Target, a DUF4878 domain-containing protein from Bacteria: MKKLFLIFILSIPLSFFAQTARDINVIIQKTVDLHALKAYFNDEEKSGDIPIIIINDDKIPNNLIVFKFNKRVKVMSFGEIETFKNMSQKNLDSYFVFEIIEFKGDEVKIKASFRKNEPIAINVSMKKENNDWKIVDSKAG
Starting design, a 91-residue minibinder: SNEDPNDSPEVRERKRENRRLFLRLFDKKPRSGRPSGASASGGSAAGYTAEDERLRTAERIALLALAAAYQRGEPVSALSPEAREAIRIAQ

The two are predicted to dock like this:
């Protein structure tokens, strides 16, 4: 492949990455808001005594903005969990791990888990229709 | 608490101060007047502004810097100018 062709391809606009980040933010918000998960949250999570966390391990944009129970969901790495646990003296075990976020055209497949102990398996598929992501199938438990 | 008994009284007080500030930032509720109903519909771009990104970046920098200062027993005044600015922005 000629160097000019490679440079031209690498100049694909950064607006594409910004659109993908917004899509990931919407998809994650809808996953956290799954009806199937509602029964699994305990009273301390609902009240905010135990923070809801999303693990950022390289699939999650740095600027993720997600809300649950009228509070912003914390975003942190596994490396940060122990430090922040010691500093906050809070239970930080209520975290989502997004294991798979796989895009195929206008569809996305998500595999995630919730909680450190006895994790709840989450499987969701969505399709983008009219600039909105619609849940096609979801399962939690 | 997780106080180290080998710490001097001065180091203990610095650690308490750093932890107190950390908790204030960590437990801080969002200040934006975000409508609660808008966030549930998946069109939650309201908290996704350049200002919100700046505040979130500053908040994460501040929390990490305060945690590091806590572990070393260092005052906030010993932190880098960038970390101190992040703490100011996040407050």
């Amino acid at each position: 492949m000629k160097k000019l062709f490679l440079i031209f391809i690498l100049s694909i606009p950064l607006s594409f990455f910004a659109q993908t980040a917004r899509d990931i933010n919407v998809i994650i918000q809808k996953t956290v808001d799954l009806h199937a998960l509602k029964a699994y949250f305990n009273d301390e999570e609902k009240s905010g005594d135990i923070p809801i966390i999303i693990i950022n391990d390289d699939k999650i944009p740095n600027n993720l903005i997600v809300f649950k129970f009228n509070k912003r969901v914390k975003v942190m790495s596994f490396g940060e969990i122990e430090t922040f646990k010691n500093m906050s003296q809070k239970n930080l075990d209520s975290y989502f791990v997004f294991e798979i976020i796989e895009f195929k055209g206008d569809e996305v497949k998500i595999k995630a888990s919730f909680r450190k102990n006895e994790p709840i398996a989450i499987n969701v598929s969505m399709k983008k229709e009219n600039n909105d992501w619609k849940i096609v199938d979801s399962k939690a438990g | 608490s997780n106080e180290d008994p080998n710490d001097s009284p001065e180091v203990r007080e610095r650690k308490r101060e750093n932890r107190r500030l950390f908790l204030r930032l960590f437990d801080k509720k969002p200040r934006s007047g975000r409508p609660s109903g808008a966030s549930a519909s998946g069109g939650s771009a309201a908290g996704y502004t350049a200002e919100d990104e700046r505040l979130r970046t500053a908040e994460r920098i501040a929390l990490l810097a305060l945690a590091a200062a806590y572990q070393r027993g260092e005052p906030v005044s010993a932190l880098s100018p960038e970390a101190r600015e992040a703490i100011r922005i996040a407050q």

Every structure and every effect on binding described here is computed by a prediction model, a reasoned estimate and not a laboratory measurement.

Consider S32A, made on the starting design, which serves as the first reference. The predicted call is that it does nothing to binding. Binder residue S32 sits in the loop after the first helix and has no steady contact with the target; A32 has none either. Elsewhere, binder R56 moves away from target R72, a neighbor of like charge. Trading one small side chain for another where nothing is touched probably changes little. The starting design remains the reference.

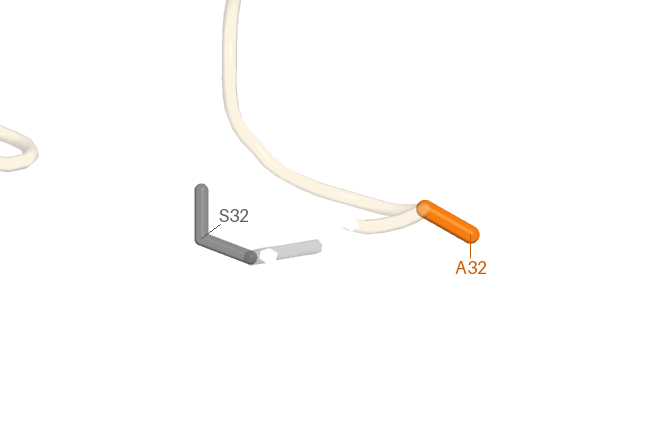
S32A in the binder loop, with the old side chain in gray and the new one in orange; no target residue (these would be blue) is close enough to be drawn. Dashes in these pictures mark polar contacts in a single prediction; the text counts only contacts that most of the models share.

The next candidate carries two substitutions, F26L and Y48L, and likely leaves complex formation unaffected. F26, on the binder's first helix, packs against target K74, M76, F84, S88 and K90, and its backbone hydrogen-bonds to K74. L26 keeps only the K90 contact. Y48, in a loop, hydrogen-bonds to target N63 and packs on N63 and I65, whereas L48 rests on N25 and I65. Other binder residues gain contacts: R19 hydrogen-bonds to the backbone of S88, L23 reaches K90 and P30 reaches N70. These gains may offset the losses, though the contacts do not prove it. The reference is unchanged.

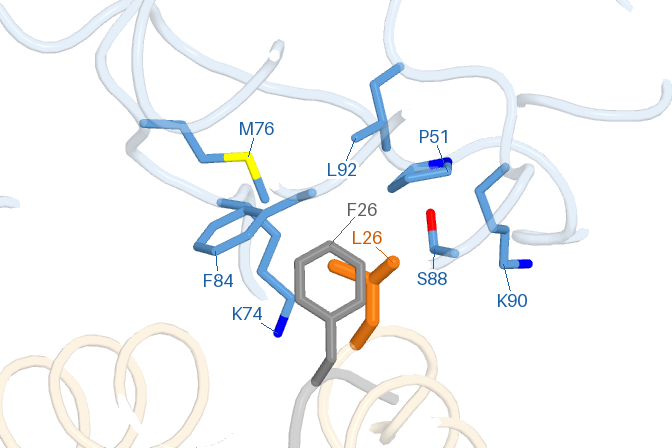
F26L on the first helix, near target residues P51, K74, M76, F84, S88, K90 and L92.

Once K29W and P81A are introduced together, the binder becomes, by prediction, a tighter binder. K29, near the end of the first helix, has no steady target contact. W29 packs on target K74, M76 and F84, and its backbone hydrogen-bonds to K74. P81, on the third helix, touches nothing before or after its change to alanine. The pose also shifts: binder P30 now packs on R72 and K74, and the side chain of R60 hydrogen-bonds to the backbone of V75. A large aromatic ring can cover more surface than a lysine, which may explain the gain, although the pair is tested only together. Both substitutions are kept, and this candidate becomes the reference.

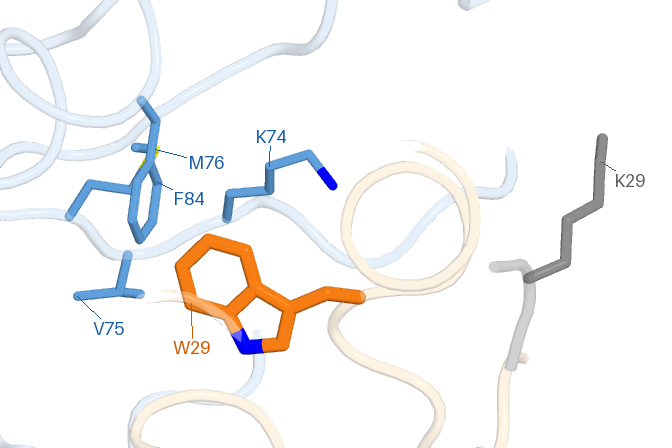
K29W, with the old binder laid onto the new pose, beside target residues K74, V75, M76 and F84.

Against the target, the F26L and R34K variant is predicted to perform worse than the reference. In the current pose, F26 packs on target K74, F84, K90 and L92. L26 keeps F84 and the backbone hydrogen bond to K74 but loses the rest. R34, in the loop after the first helix, has no steady contact, and K34 makes only slight contact with target F67. Binder W29 also loses its packing on F84. The smaller, non-aromatic leucine probably fills less of this site, but R34K may contribute too. Neither substitution is kept.

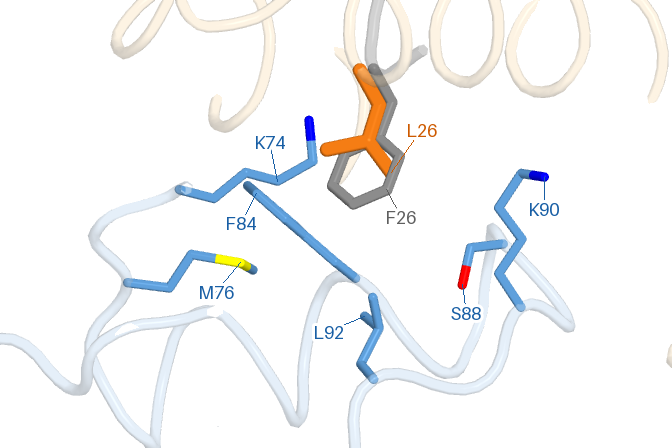
F26L in the later pose, near target residues K74, M76, F84, S88, K90 and L92.

Take F22I with F26L, two changes on the first helix. The predicted call is that the pair reduces binding, and by a wide margin. In the reference, F22 packs on target F84, M87 and S88, while F26 covers K74, F84, K90 and L92. For the variant the model finds no placement it can trust, so the new side chains have no contacts worth reading. Replacing two aromatic rings with smaller aliphatic groups likely weakens the hydrophobic contact, but the share of each change is unknown. The reference stands.

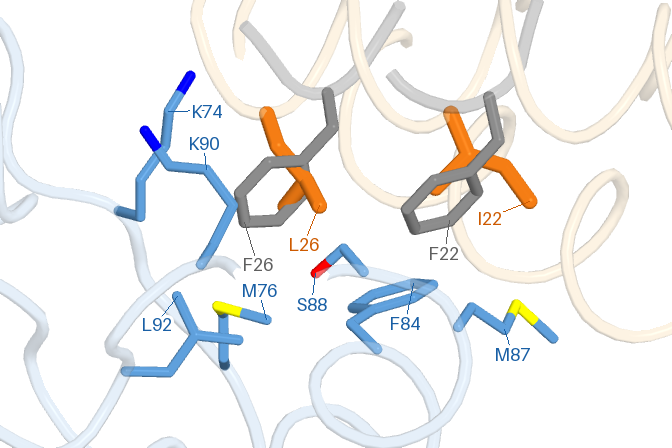
F22I and F26L on the first helix, near target residues K74, M76, F84, M87, S88, K90 and L92.

The pair W29F and R56F likely disfavors complex formation. W29 on the first helix gives up K74, M76 and F84, along with its backbone hydrogen bond, and F29 packs on target K71 instead. On the second helix, R56 lies close to the like charge of target R72; F56 packs on I65 and R72. The pose shifts, and binder L64 gains contact with E80. Phenylalanine is aromatic but smaller than tryptophan, which may be why it does not hold the same site. The test does not separate the two changes, and both are dropped.

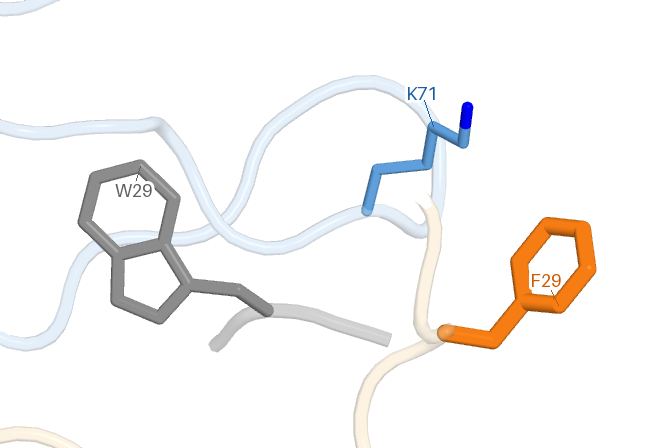
W29F, with the old binder laid onto the new pose, beside target residue K71.

Once R60M is introduced, the binder becomes, as modelled, neither a tighter nor a weaker binder. R60, on the second helix, forms a salt bridge with target E80, and its side chain hydrogen-bonds to the backbone of V75. M60 gives up both and packs on E80 and F84. Binder R19 gains contact with Q89, while W29 loses F84. Hydrophobic packing by methionine may make up for the lost polar contacts. The reference keeps R60.

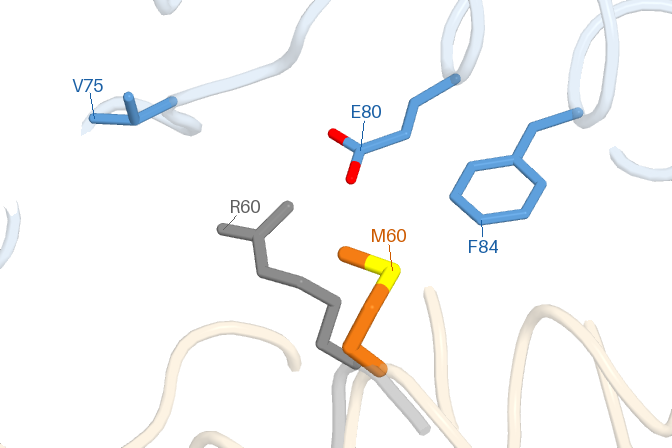
R60M on the second helix, near target residues V75, E80 and F84.

Against the target, the variant with F22M and P30E is predicted to perform far worse than the reference. F22 packs on target F84, M87 and S88, and P30, at the end of the first helix, packs on R72 and K74. No dependable pose emerges for the variant. An acidic side chain near two basic target residues might be expected to help, so charge alone does not explain this result. Losing the aromatic ring at position 22 may matter, but the pair leaves that open. Neither change is carried forward.

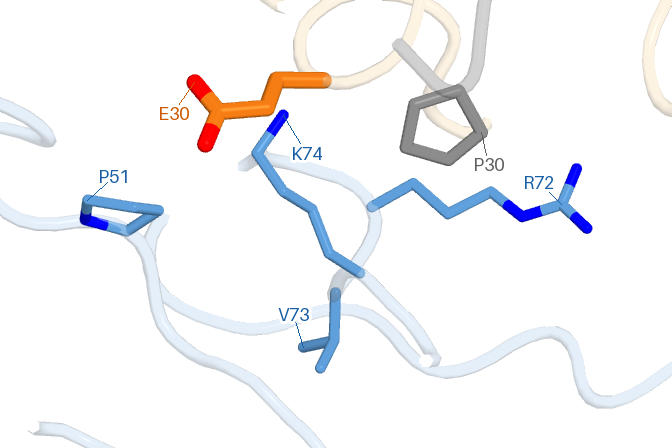
P30E, with the variant laid onto the earlier design's pose, near target residues P51, R72, V73 and K74.

Now W29T, tested alone. The predicted call is that it reduces binding. W29 packs on target K74, M76 and F84, with a backbone hydrogen bond to K74; T29 has no steady contact at all. The pose shifts, binder P30 loses K74, and E59 gains a salt bridge with R72. That new salt bridge apparently does not compensate for the loss of a large aromatic side chain. W29 stays in the reference.

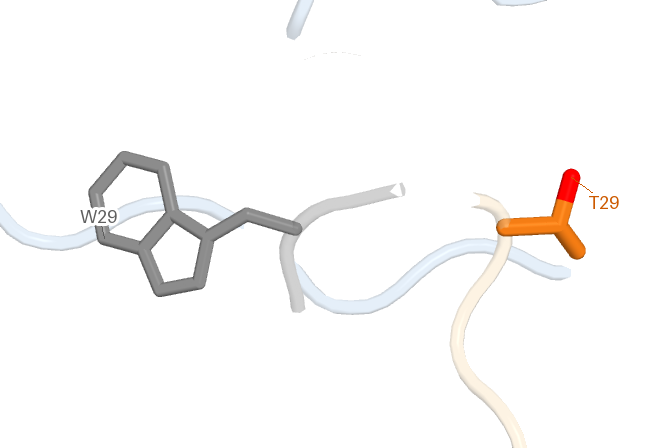
W29T, with the old binder laid onto the new pose; no target residue is close enough to be drawn.

E13A together with W29K likely disfavors complex formation. E13, on the first helix, touches nothing on the target, and neither does A13. K29 loses every contact that W29 makes with K74, M76 and F84. As the pose shifts, binder F26 loses L92, and P30 trades R72 and K74 for F67 and K71. Lysine offers no aromatic surface, which may account for the drop, though E13A is not tested separately. The reference does not change.

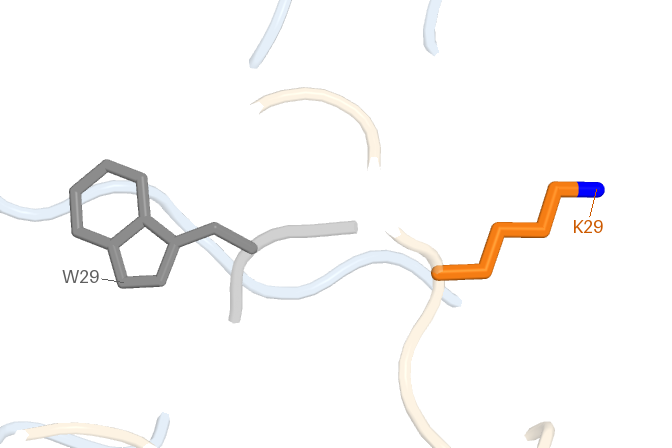
W29K, with the old binder laid onto the new pose; no target residue is close enough to be drawn.

Once F26H and S32N are introduced, the binder becomes, by prediction, a far weaker binder. F26 packs on target K74, F84, K90 and L92, and S32 makes only slight contact with R72. The model gives no reliable pose for the variant. Histidine is aromatic but more polar than phenylalanine, so it may suit this largely hydrophobic contact poorly; S32N cannot be ruled out as a contributor. Both are discarded.

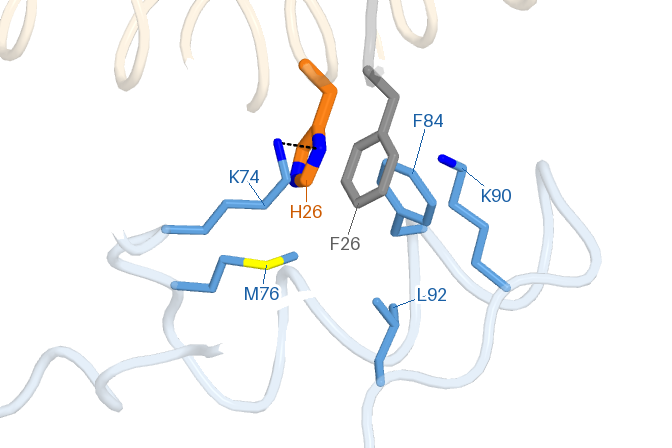
F26H on the first helix, near target residues K74, M76, F84, K90 and L92.

Against the target, the P30L and S32A variant is predicted to perform better than the reference. P30 packs on target R72 and K74, while L30 packs on P51 and K90. A32 forms a backbone-to-backbone hydrogen bond with R72, where S32 has only slight contact. The pose shifts: binder R34 packs on F67, Y48 hydrogen-bonds to R72, and E53 forms a salt bridge with R72. F26 gives up its contacts with K74, and R56 is no longer close to R72. Leucine's flexible hydrophobic side chain may suit the new site, but the two changes are not separated. Both are kept in the new reference.

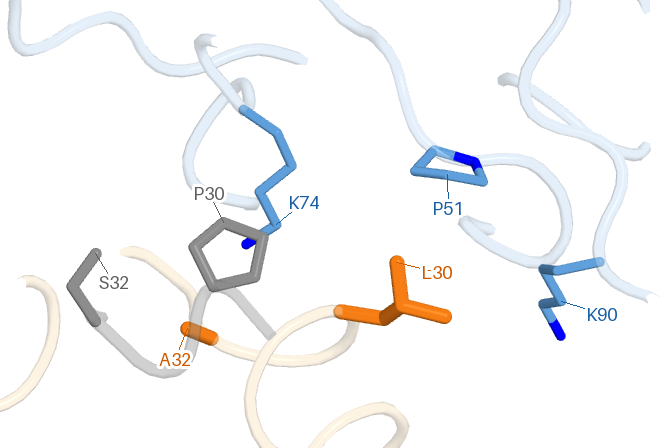
P30L and S32A, with the old binder laid onto the new pose, near target residues P51, K74 and K90.

Consider R34V with Y70H. The predicted call is that the pair does nothing to binding. R34, in the loop, packs on target F67; V34 does too, and adds packing on N70 and a backbone-to-backbone hydrogen bond with it. On the second helix, Y70 and H70 both pack on target M87. Binder A45 gains F67, and E53 gains I65. The core contacts at both positions survive, which fits the unchanged outcome. The reference is retained.

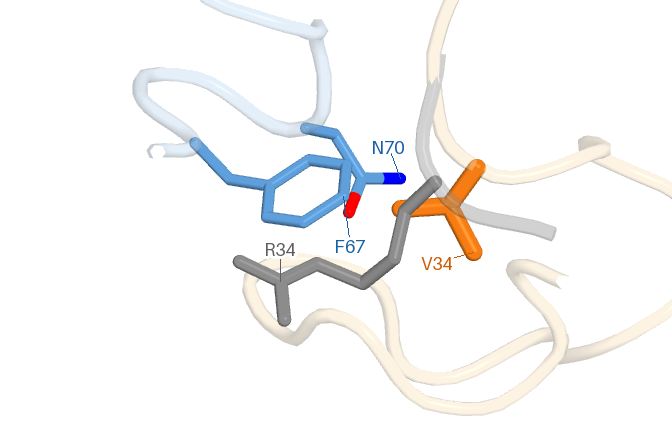
R34V in the binder loop, near target residues F67 and N70.

T57K likely leaves complex formation unaffected. T57 lies on the second helix without steady target contact, and K57 has none either. Adding a positive charge where nothing is touched probably matters little. The reference keeps T57.

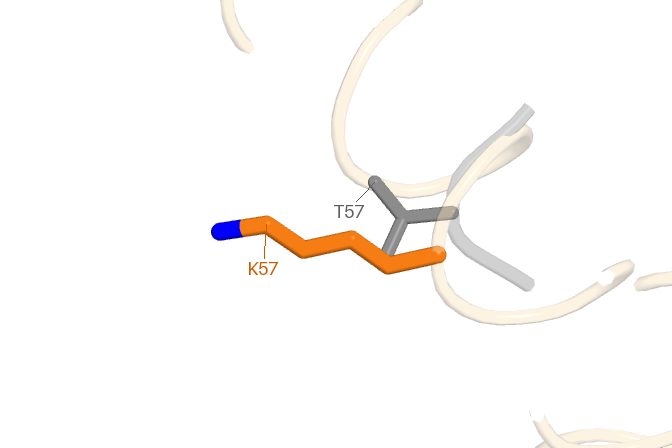
T57K on the second helix; no target residue is close enough to be drawn.

Once L30Q is introduced, the binder becomes, as modelled, neither a tighter nor a weaker binder. L30 packs on target P51 and K90. Q30 keeps P51, loses K90, and its side chain hydrogen-bonds to the backbone of G48 and D49. Binder F26 loses L92. The polar side chain's new hydrogen bonds may balance the lost packing. L30 remains in the reference.

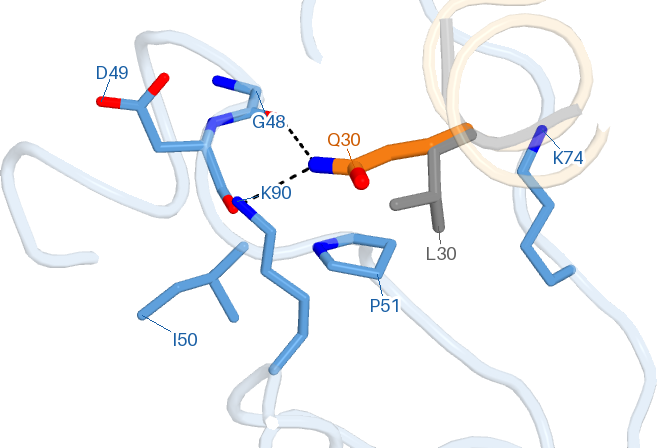
L30Q at the end of the first helix, near target residues G48, D49, I50, P51, K74 and K90.

Against the target, the R56F variant is predicted to perform better than the reference. R56, on the second helix, makes only slight contact with target R72, whereas F56 packs on both R72 and K74. Elsewhere, the backbone of L30 hydrogen-bonds to K74, R34 gains a backbone-to-backbone hydrogen bond with N70, and E53 packs on I65. Y48 loses its hydrogen bond to R72 and its contact with I65. Exchanging a positive charge for an aromatic ring beside basic residues probably removes repulsion and adds packing. The substitution is kept, and this candidate is the new reference.

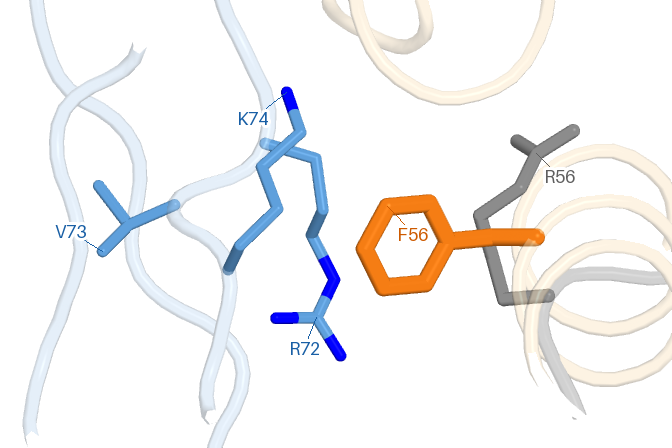
R56F on the second helix, near target residues R72, V73 and K74.

Next, L30I with L63D. The predicted call is that the pair reduces binding. I30 keeps target P51 and the backbone hydrogen bond to K74 but loses K90. On the second helix, both L63 and D63 pack on F84. Binder R19 loses M87, Y48 swaps R72 for I65, E53 loses I65, and R31 comes near the like charge of K90. An acidic group against aromatic F84 is probably a poor match, though L30I may share the blame. Neither change is kept.

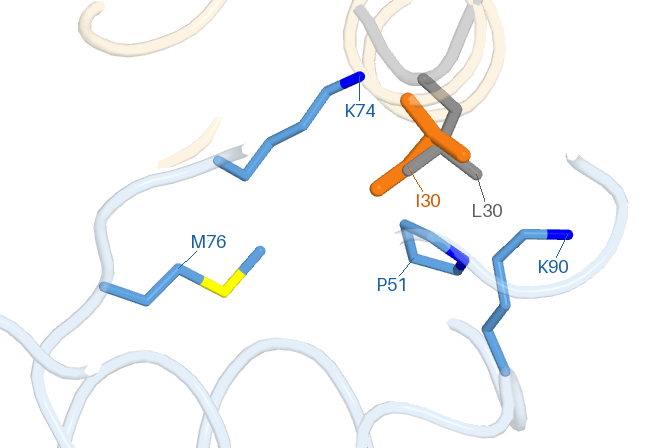
L30I at the end of the first helix, near target residues P51, K74, M76 and K90.

The best design is therefore the last reference, which carries K29W, P30L, S32A, R56F and P81A and is predicted to bind far better than the starting design.

Final design: SNEDPNDSPEVRERKRENRRLFLRLFDKWLRAGRPSGASASGGSAAGYTAEDERLFTAERIALLALAAAYQRGEPVSALSAEAREAIRIAQ

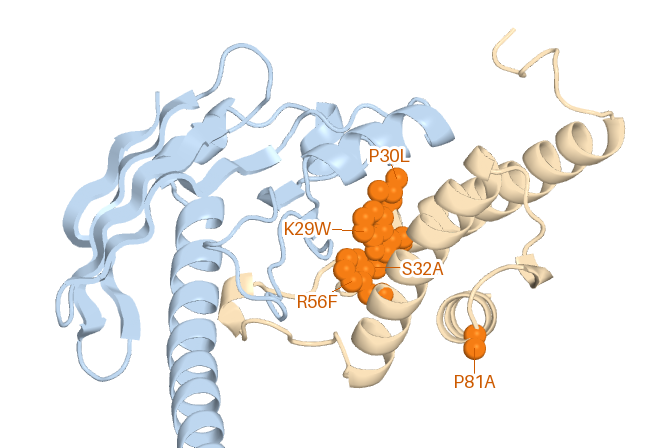
The whole final complex, with the target in pale blue, the binder in pale orange, and the side chains that differ from the start as orange spheres.

Taken together, the predictions favor a binder whose first helix presents large aromatic side chains to target K74, M76, F84, M87, K90 and L92. Position 29 is the clearest case: tryptophan is favored, and threonine alone, or phenylalanine or lysine alongside another change, scores as weaker. Phenylalanine also looks preferable at 22 and 26. Replacements there often accompany large predicted losses, but always in pairs, and F26L with Y48L is neutral in the starting design. Position 30 accepts leucine or glutamine.

On the second helix, phenylalanine at 56 is favored beside R72 and K74 when W29 is present; paired with W29F in an earlier pose, it does not rescue binding. Leucine at 63 suits F84, and an acidic residue there is best avoided, with the caveat that it is tested only beside L30I. Position 60 tolerates either arginine or methionine. Changes at positions that touch nothing, such as 57, are expected to bring little.